# Nanobody changes against an Actinomycetes DUF2993 domain-containing protein

The target was a DUF2993 domain-containing protein from Actinomycetes.

Target sequence: MTASTLTLEGVRYNGFALKEVDGEQVRTMHFTVDTLRIGDLVQRGGLTGDDSVRVAARPGSVSTITEGPIELYTRKLTGTLNVAGYPLVPMELSPESLLIPDLDLGFLELPKLTFTDAVVRNVELDGGKLFIPGANIAPE

Starting nanobody, numbered sequentially: QLQLVESGGGLVQAGGSMRLSCAASRNIPLALMGWHRQAPGKQRELVAKIFADATDYADSVKGRFTISRDNTKNTVYLQMNSLKVEDTAVYYCAAYDFSTQTSYWGQGTQVTVSS

Folding the sequences together gives this model.
């Protein structure tokens, strides 16, 4: 998933979790989030090999996933952390990073984190209700 | 893993209506959900798809079929009106998770339209 901005509201970090992908156990970072805000959401893919679609929000818009909890199981998050409204701190978070502990800190909630030019490699994203401004399903 | 279970199929007279349901085992907000069908001796074809509030339909069913979603039940519906004998097929629920690029298929439910 890529986003021009990615905002996580009500973020809790729950440590590592193992998820099965193609018969392999994959280590992930587990986050619980109340609301996800995604700038310039575009998705490509399809139900069959020849049935590819593009689903895109209106350019410059923010898509939301609300009505949490939203469960994120992430292999890697890259982006520039916003500080005081400015994109200032380049970040790369993964279970292999020495900066990310295998500790359940779910009792601590951060009210808001925003990343600019975010790339999130999720293994699983569950829960919530998606709203996409000007949503359009286009054939590919 | 995602499990998809179809229900609501059966026998219906031409011109009648039927609603199919597809229950998903978990809520995937970034999932493209849809219905495909396969008639005897034919290839599987797309019927309808939904992502968030956006929908799209095969030309053969436009105006007769409506896809919808109830997020509180993790369920996708296909309302089929003005049914024709040509609509006779096995109907499959499918999901594509954009976040993992993984497809999931149900086992299918038979719909038979009699004249």
């Amino acid at each position: 998933m890529t986003a021009s901005t990615l905002t996580l509201e009500g973020v809790r970090y729950n440590g590592f979790a193992l998820k099965e992908v193609d018969g392999e156990q994959v280590r992930t970072m587990h986050f619980t989030v109340d609301t996800l805000r995604i700038g310039d959401l575009v998705q490509r893919g399809g139900l069959t090999g020849d049935d590819s679609v593009r689903v895109a929000a209106r350019p410059g818009s923010v898509s939301t996933i609300t009505e949490g909890p939203i469960e994120l199981y992430t292999r890697k998050l890259t982006g520039t952390l916003n500080v005081a409204g400015y994109p200032l701190v380049p970040m790369e978070l993964s279970p292999e990073s020495l900066l990310i502990p295998d500790l359940d800190l779910g009792f601590l909630e951060l009210p808001k984190l925003t990343f600019t030019d975010a790339v999130v490699r999720n293994v699983e994203l569950d829960g919530g209700k998606l709203f996409i401004p000007g949503a359009n399903i286009a054939p590919e | 893993q995602l499990q998809l279970v179809e229900s609501g199929g059966g026998l219906v007279q031409a011109g009648g209506s039927m609603r199919l349901s597809c229950a998903a085992s978990r809520n995937i907000p970034l999932a493209l959900m849809g219905w495909h069908r396969q008639a005897p001796g034919k290839q599987r074809e797309l019927v309808a798809k939904i992502f968030a509030d956006a929908t799209d339909y095969a030309d053969s069913v436009k105006g007769r079929f409506t896809i919808s979603r109830d997020n509180t039940k993790n369920t996708v519906y296909l309302q089929m009106n003005s049914l024709k004998v040509e609509d006779t097929a096995v109907y499959y629920c499918a999901a594509y998770d954009f976040s993992t690029q993984t497809s999931y298929w149900g086992q299918g439910t038979q719909v038979t339209v009699s004249s």

Every structure and effect on binding described here came from computation, with nothing measured experimentally.

## CDR1 and CDR3 against the target's loops

The first mutant combined Asn27 to Asp, Ala94 to Leu and Tyr96 to Leu, and was predicted to perform far worse than the parent sequence, meaning the best design at the time. Binder Asn27 had hydrogen-bonded to the backbone of target Gly127 and Gly128. In CDR3, Ala94 had touched target Leu47, while Tyr96 lay along target Gly45, Gly46 and Leu47.

A flat ring suits the exposed backbone of glycines, so leucine may have been a poor substitute. However, the mutant could not be placed reliably on the target, and no single change could be blamed.

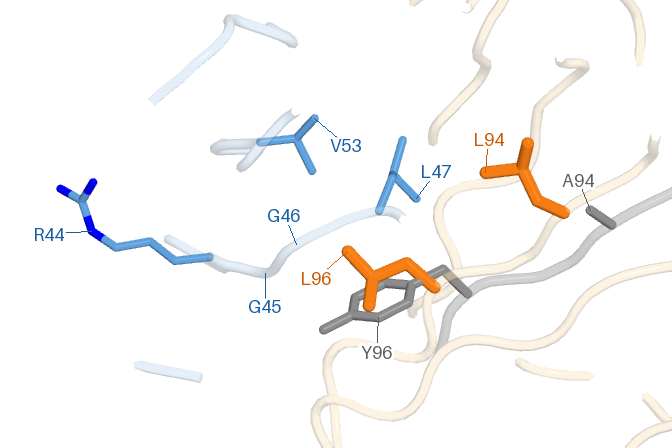
Tyr96 to Leu and Ala94 to Leu near target Gly45, Gly46 and Leu47, with old side chains gray, new ones orange and target residues blue. In every panel, a dashed line is a polar contact in that particular model; the text goes by what most predictions agree on, which may be fewer bonds.

Carrying Leu30 to Ala alone, the nanobody was predicted to be a weaker binder than the parent sequence. This CDR1 leucine had rested against target Ile65 and Leu130, and without it no dependable binding mode emerged. Alanine's methyl group was probably too short to cover that hydrophobic patch.

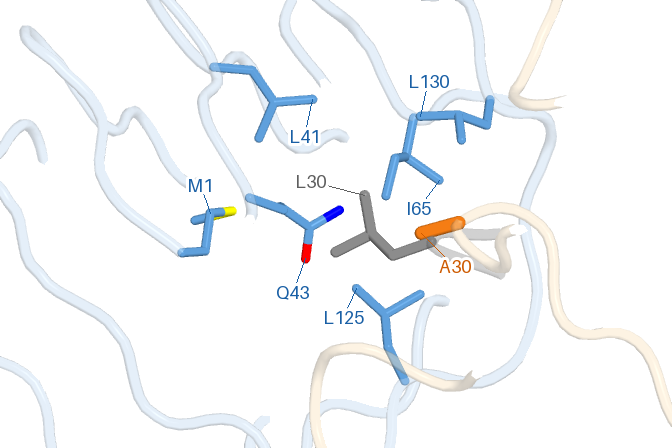
Leu30 to Ala beside target Leu41, Ile65, Leu125 and Leu130.

Following Ile28 to Leu in CDR1 and Ser99 to Arg in CDR3, the target was expected to be bound far less well. Binder Ile28 had only grazed target Leu125 and Asp126, as Ser99 had target Asn122 and Leu125. The mutant's placement was uncertain, and such marginal contacts did not explain so large a loss.

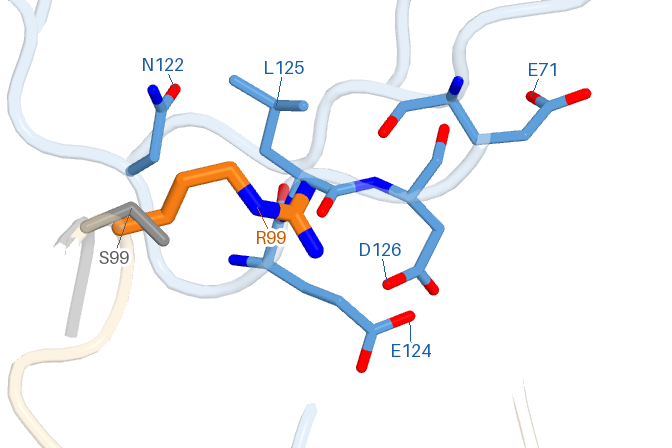
Ser99 to Arg, overlaid on the parent's pose, near target Asn122, Glu124 and Leu125.

## CDR2 and the patch around target Ile132

For Ala52 to Leu with Ser99 to Thr, the prediction was greatly weakened binding, and the starting sequence remained the parent. Binder Ala52 had sat just within reach of target Leu130 and Ile132. Leucine might have been too large there, or threonine's branch might have strained CDR3, but there was no trustworthy complex to settle the question.

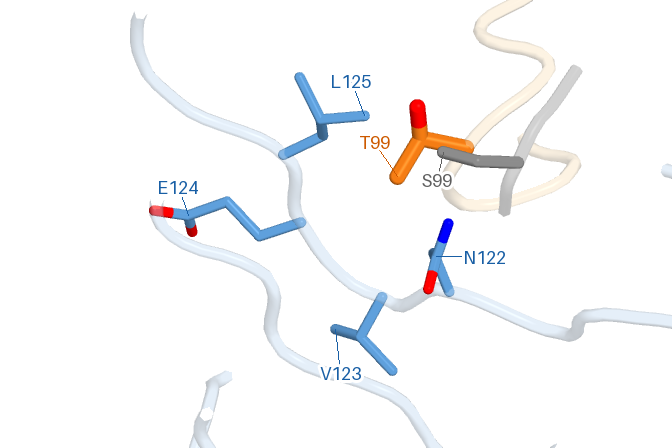
Ser99 to Thr alongside target Asn122, Val123, Glu124 and Leu125.

The mutant with Pro29 to Met, Ala52 to Val and Gln101 to Tyr performed better in the modelling and became the parent sequence. In CDR1, Pro29 had contacted target Ile65 and the stretch from Leu125 to Gly127, whereas Met29 met target Leu125 and Leu130. Binder Val52 settled against target Ile132 and Ala135, a reasonable match for a compact hydrophobic side chain. In CDR3, Tyr101 brushed target Arg44 and Arg121, where glutamine had made no lasting contact.

The nanobody also shifted. Its Arg26 lost salt bridges to target Glu124 and Asp126, its Leu32 reached target Val53, and the backbones of its Gln1 and Leu30 hydrogen-bonded to target Glu20 and Gln43, respectively. The gain could not be divided among the changes.

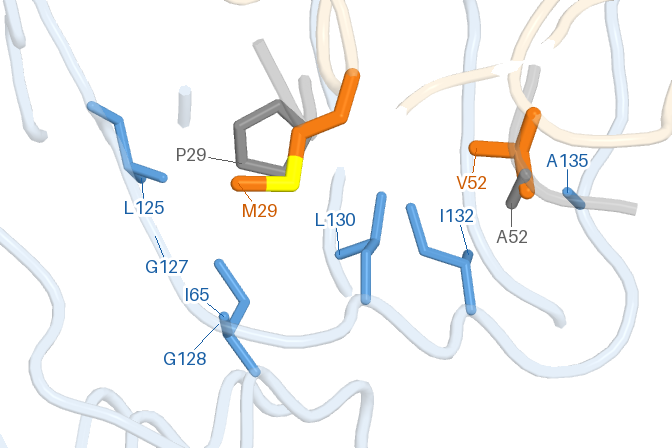
Pro29 to Met and Ala52 to Val with target Leu125, Leu130, Ile132 and Ala135.

With only Phe51 to Ile, the nanobody was computed to be a far weaker binder than the new parent sequence. This CDR2 ring had spanned target Val55, Ile132, Ala135 and Ile137, and the mutant found no convincing position. Since isoleucine is also hydrophobic, the patch probably needed the ring's breadth and shape as well as its greasiness.

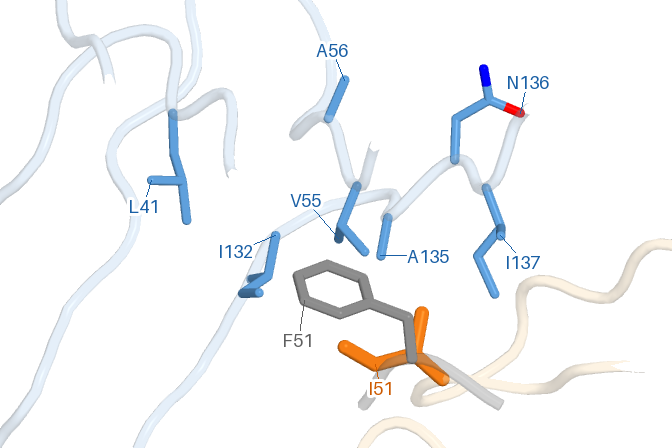
Phe51 to Ile among target Val55, Ile132, Ala135 and Ile137.

## CDR3 and the strand around target Arg121

After Gly34 to Glu and Ser99 to Asp, the target was predicted to be bound better, and both changes were carried forward. Binder Ser99 had by now been lying against target Arg121 and Asn122, with a hydrogen bond to the latter's backbone. Asp99 kept these contacts and added a salt bridge to target Arg121 and a hydrogen bond to the backbone of target Met1.

In CDR1, Glu34 leaned on target Leu47, where glycine had offered no steady contact. Binder Met29 also reached target Ile65, and binder Tyr96 reached target Gly46. Charge pairing was an appealing explanation, although neither change was tested alone.

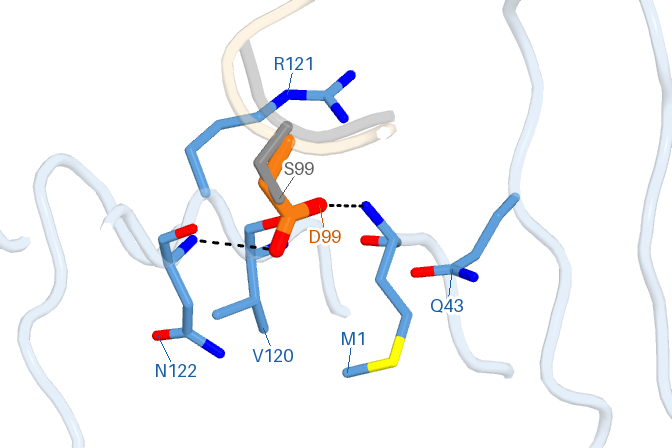
Ser99 to Asp near target Met1, Arg121 and Asn122.

For Met29 to Pro, Phe98 to Tyr and Asp99 to Ser together, predicted binding weakened relative to the parent sequence. Binder Tyr98 kept phenylalanine's contacts with target Gln43, Arg44, Gly45 and Val55, and added a hydrogen bond to the Gly45 backbone. Binder Ser99 lacked the links to target Arg121 and Met1, and Pro29 retained only target Leu130. The lost salt bridge may have mattered, and the new hydrogen bond did not rescue the combination.

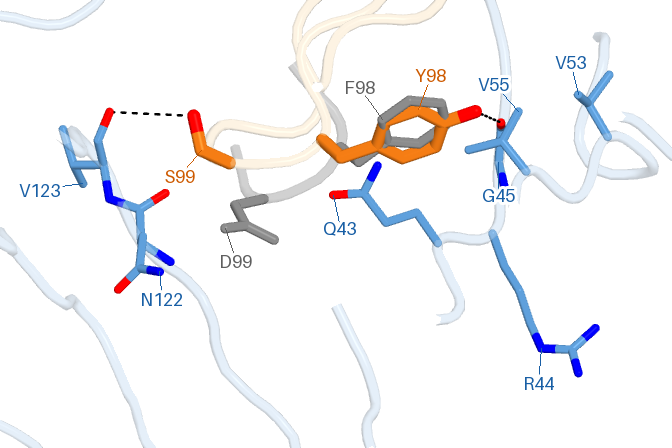
Phe98 to Tyr and Asp99 to Ser with target Gln43, Arg44, Gly45, Val55 and Asn122.

The mutant bearing Arg26 to Tyr, Phe98 to Met and Asp99 to Leu was predicted to perform far worse, and its orientation was unresolved. It gave up the CDR1 arginine that touched target Glu124, the ring over target Gln43 to Gly45, and the charge facing target Arg121. Any of these losses could have contributed.

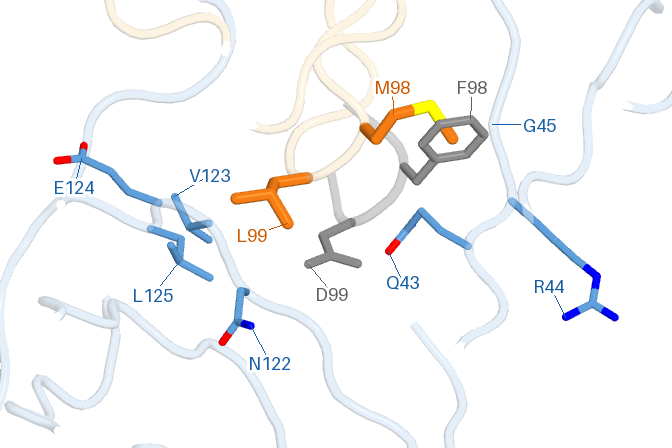
Phe98 to Met and Asp99 to Leu near target Gln43, Arg44, Gly45 and Asn122.

Carrying Val52 to Leu and Thr100 to Arg, the nanobody was expected to bind far more weakly, and it yielded no reliable complex. Binder Val52 had fitted against target Ile132 and Ala135, and Thr100 in CDR3 against target Val21 and Val123. A long, charged arginine plausibly suited those valines poorly, while leucine may have crowded the CDR2 site.

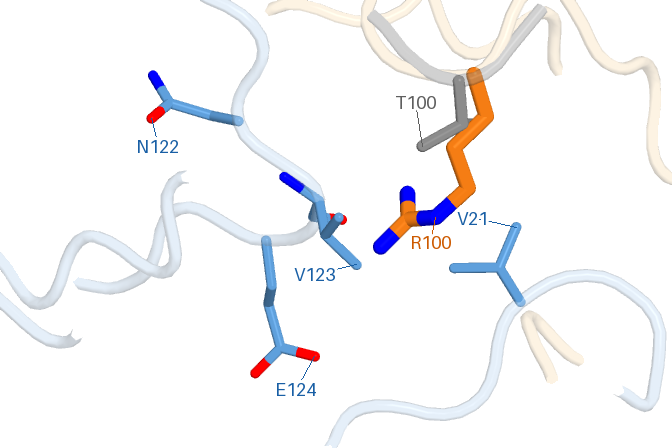
Thr100 to Arg, overlaid on the parent's pose, beside target Val21 and Val123.

## CDR1 beside target Leu125 and Leu130

Following Met29 to Pro alone, the target was predicted to be bound better, so the original proline returned to the parent sequence. Methionine had contacted target Ile65, Leu125 and Leu130, while proline only skimmed the leucines. Elsewhere, binder Phe98 gained contact with target Val53.

The local contacts did not explain the improvement, though proline may have steadied CDR1 by restricting its backbone. The result also suggested that the earlier mutant containing this reversion had suffered from Tyr98, Ser99 or both.

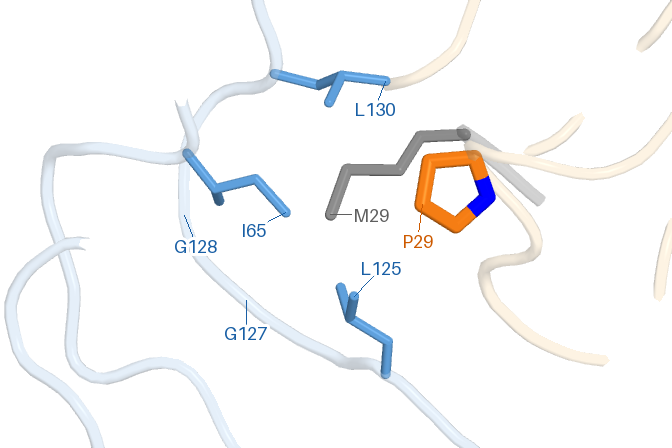
Met29 to Pro near target Ile65, Leu125 and Leu130.

For Leu30 to Ile, Tyr96 to Leu and Asp97 to Phe, the computed result was much weaker binding. Binder Leu30 had touched target Leu130 and made a backbone hydrogen bond to target Gln43, but Ile30 met target Leu125 instead. Binder Leu96 held target Gly46 and Leu47 while losing Gly45. Binder Phe97 found no steady partner, where aspartate had lightly touched target Asn122 and Val123.

Contacts moved elsewhere too, with binder Glu34 leaving target Leu47 and binder Phe51 leaving target Ala135. Together the changes seemed to disturb the seating of all the CDRs.

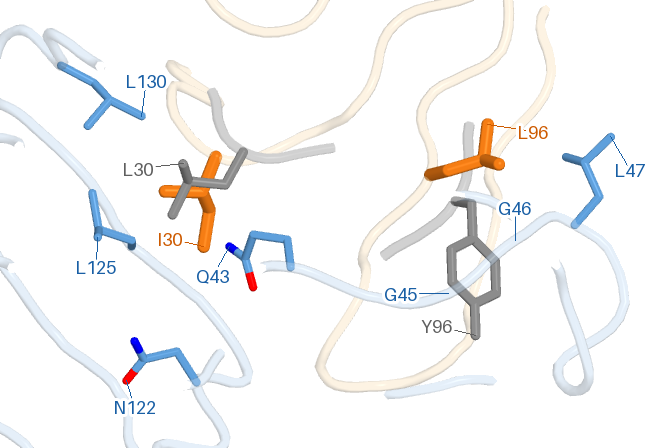
Leu30 to Ile and Tyr96 to Leu with target Gln43, Gly45, Leu47, Leu125 and Leu130.

## CDR2 along target Ile132 to Ile137

The mutant pairing Lys49 to Arg with Phe51 to Ile performed far worse than the parent sequence in the prediction and had no well-defined placement. Binder Lys49 had lain against target Ile137, which the Phe51 ring also touched. Isoleucine at 51 had already been damaging alone, so arginine evidently failed to compensate, but its own effect remained unknown.

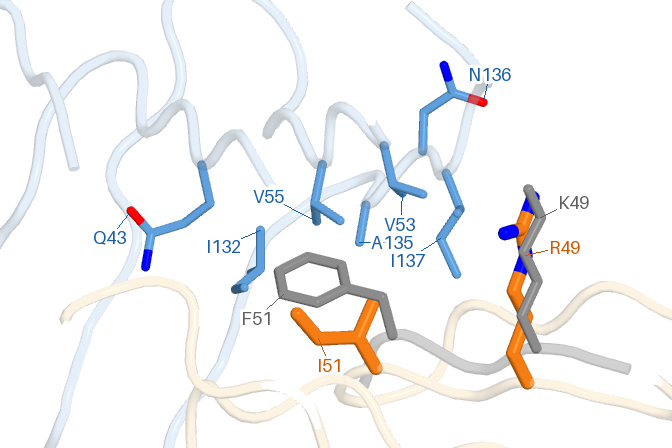
Phe51 to Ile and Lys49 to Arg near target Val53, Val55, Ile132 and Ile137.

With Val52 to Leu and Asp99 to Ser, the nanobody was predicted to be a far weaker binder, and its contacts could not be assigned. Binder Val52 had touched target Ile132, and Asp99 had paired with target Arg121. Serine at 99 had allowed a defined complex in other designs, whereas no Leu52 mutant had produced one. That cast suspicion on leucine's size or shape, although it was never tried alone.

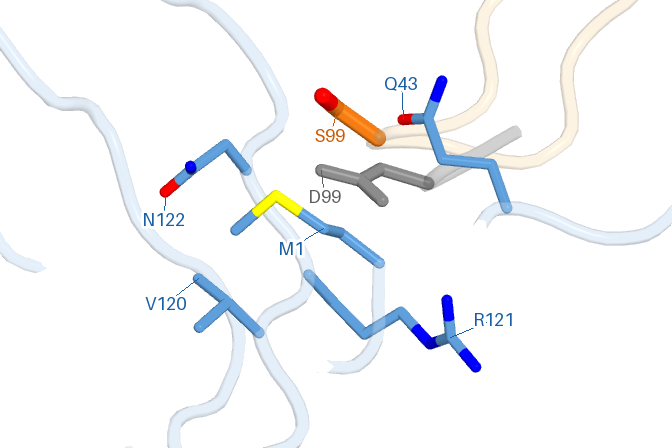
Asp99 to Ser, overlaid on the parent's pose, beside target Met1, Arg121 and Asn122.

After Phe51 to Val and Tyr101 to Asp, the target was expected to be bound far less well, again with no credible arrangement. Valine probably covered too little of the hydrophobic surface under binder Phe51, as inferred for isoleucine. Binder Tyr101 had hydrogen-bonded to target Arg121, and aspartate, despite its complementary charge, may have been too short to do so.

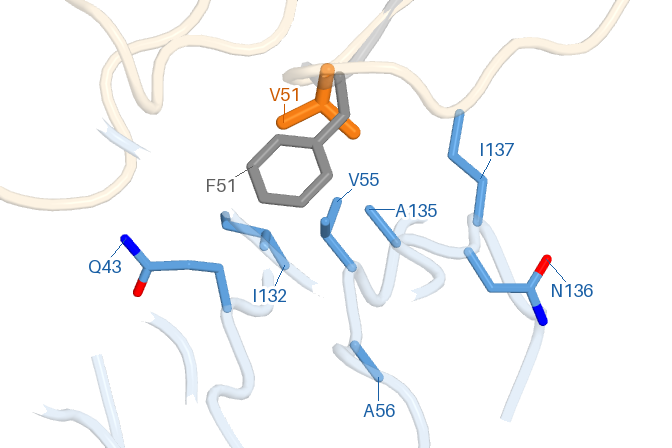
Phe51 to Val among target Val55, Ile132, Ala135 and Ile137.

## The whole interface

The best design carried Gly34 to Glu, Ala52 to Val, Ser99 to Asp and Gln101 to Tyr, with Pro29 restored. It had a confidently modelled interface and was predicted to bind far better than the starting nanobody.

Final sequence: QLQLVESGGGLVQAGGSMRLSCAASRNIPLALMEWHRQAPGKQRELVAKIFVDATDYADSVKGRFTISRDNTKNTVYLQMNSLKVEDTAVYYCAAYDFDTYTSYWGQGTQVTVSS

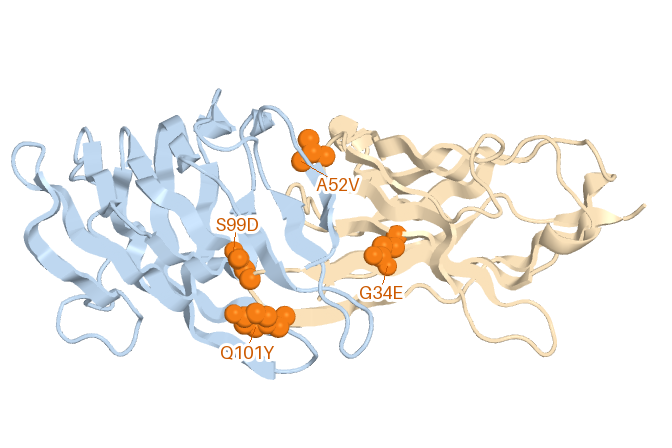
The final complex, with the target pale blue, the binder pale orange and side chains that differ from the start as orange spheres.

The predictions favored a binder that covered the target's hydrophobic patches with well-fitting side chains. Single changes gave the clearest support to an aromatic Phe51 over target Val55, Ile132, Ala135 and Ile137, a full-sized Leu30 against target Leu130, and proline over methionine at binder position 29.

Less directly, combined changes favored the binder's Tyr96 and Phe98 rings along target Gln43 to Leu47, a compact Val52 by target Ile132, and a small Thr100 by target Val21 and Val123. They also favored binder Glu34 against target Leu47, and an acidic Asp99 and a hydrogen-bonding Tyr101 facing target Arg121.

On the same predictions, the main things to avoid were replacing the binder's interface rings with aliphatic side chains and shortening Leu30. Leucine at 52, arginine at 100 and loss of the negative charge at 99 also looked unfavorable, though each was seen only alongside other changes.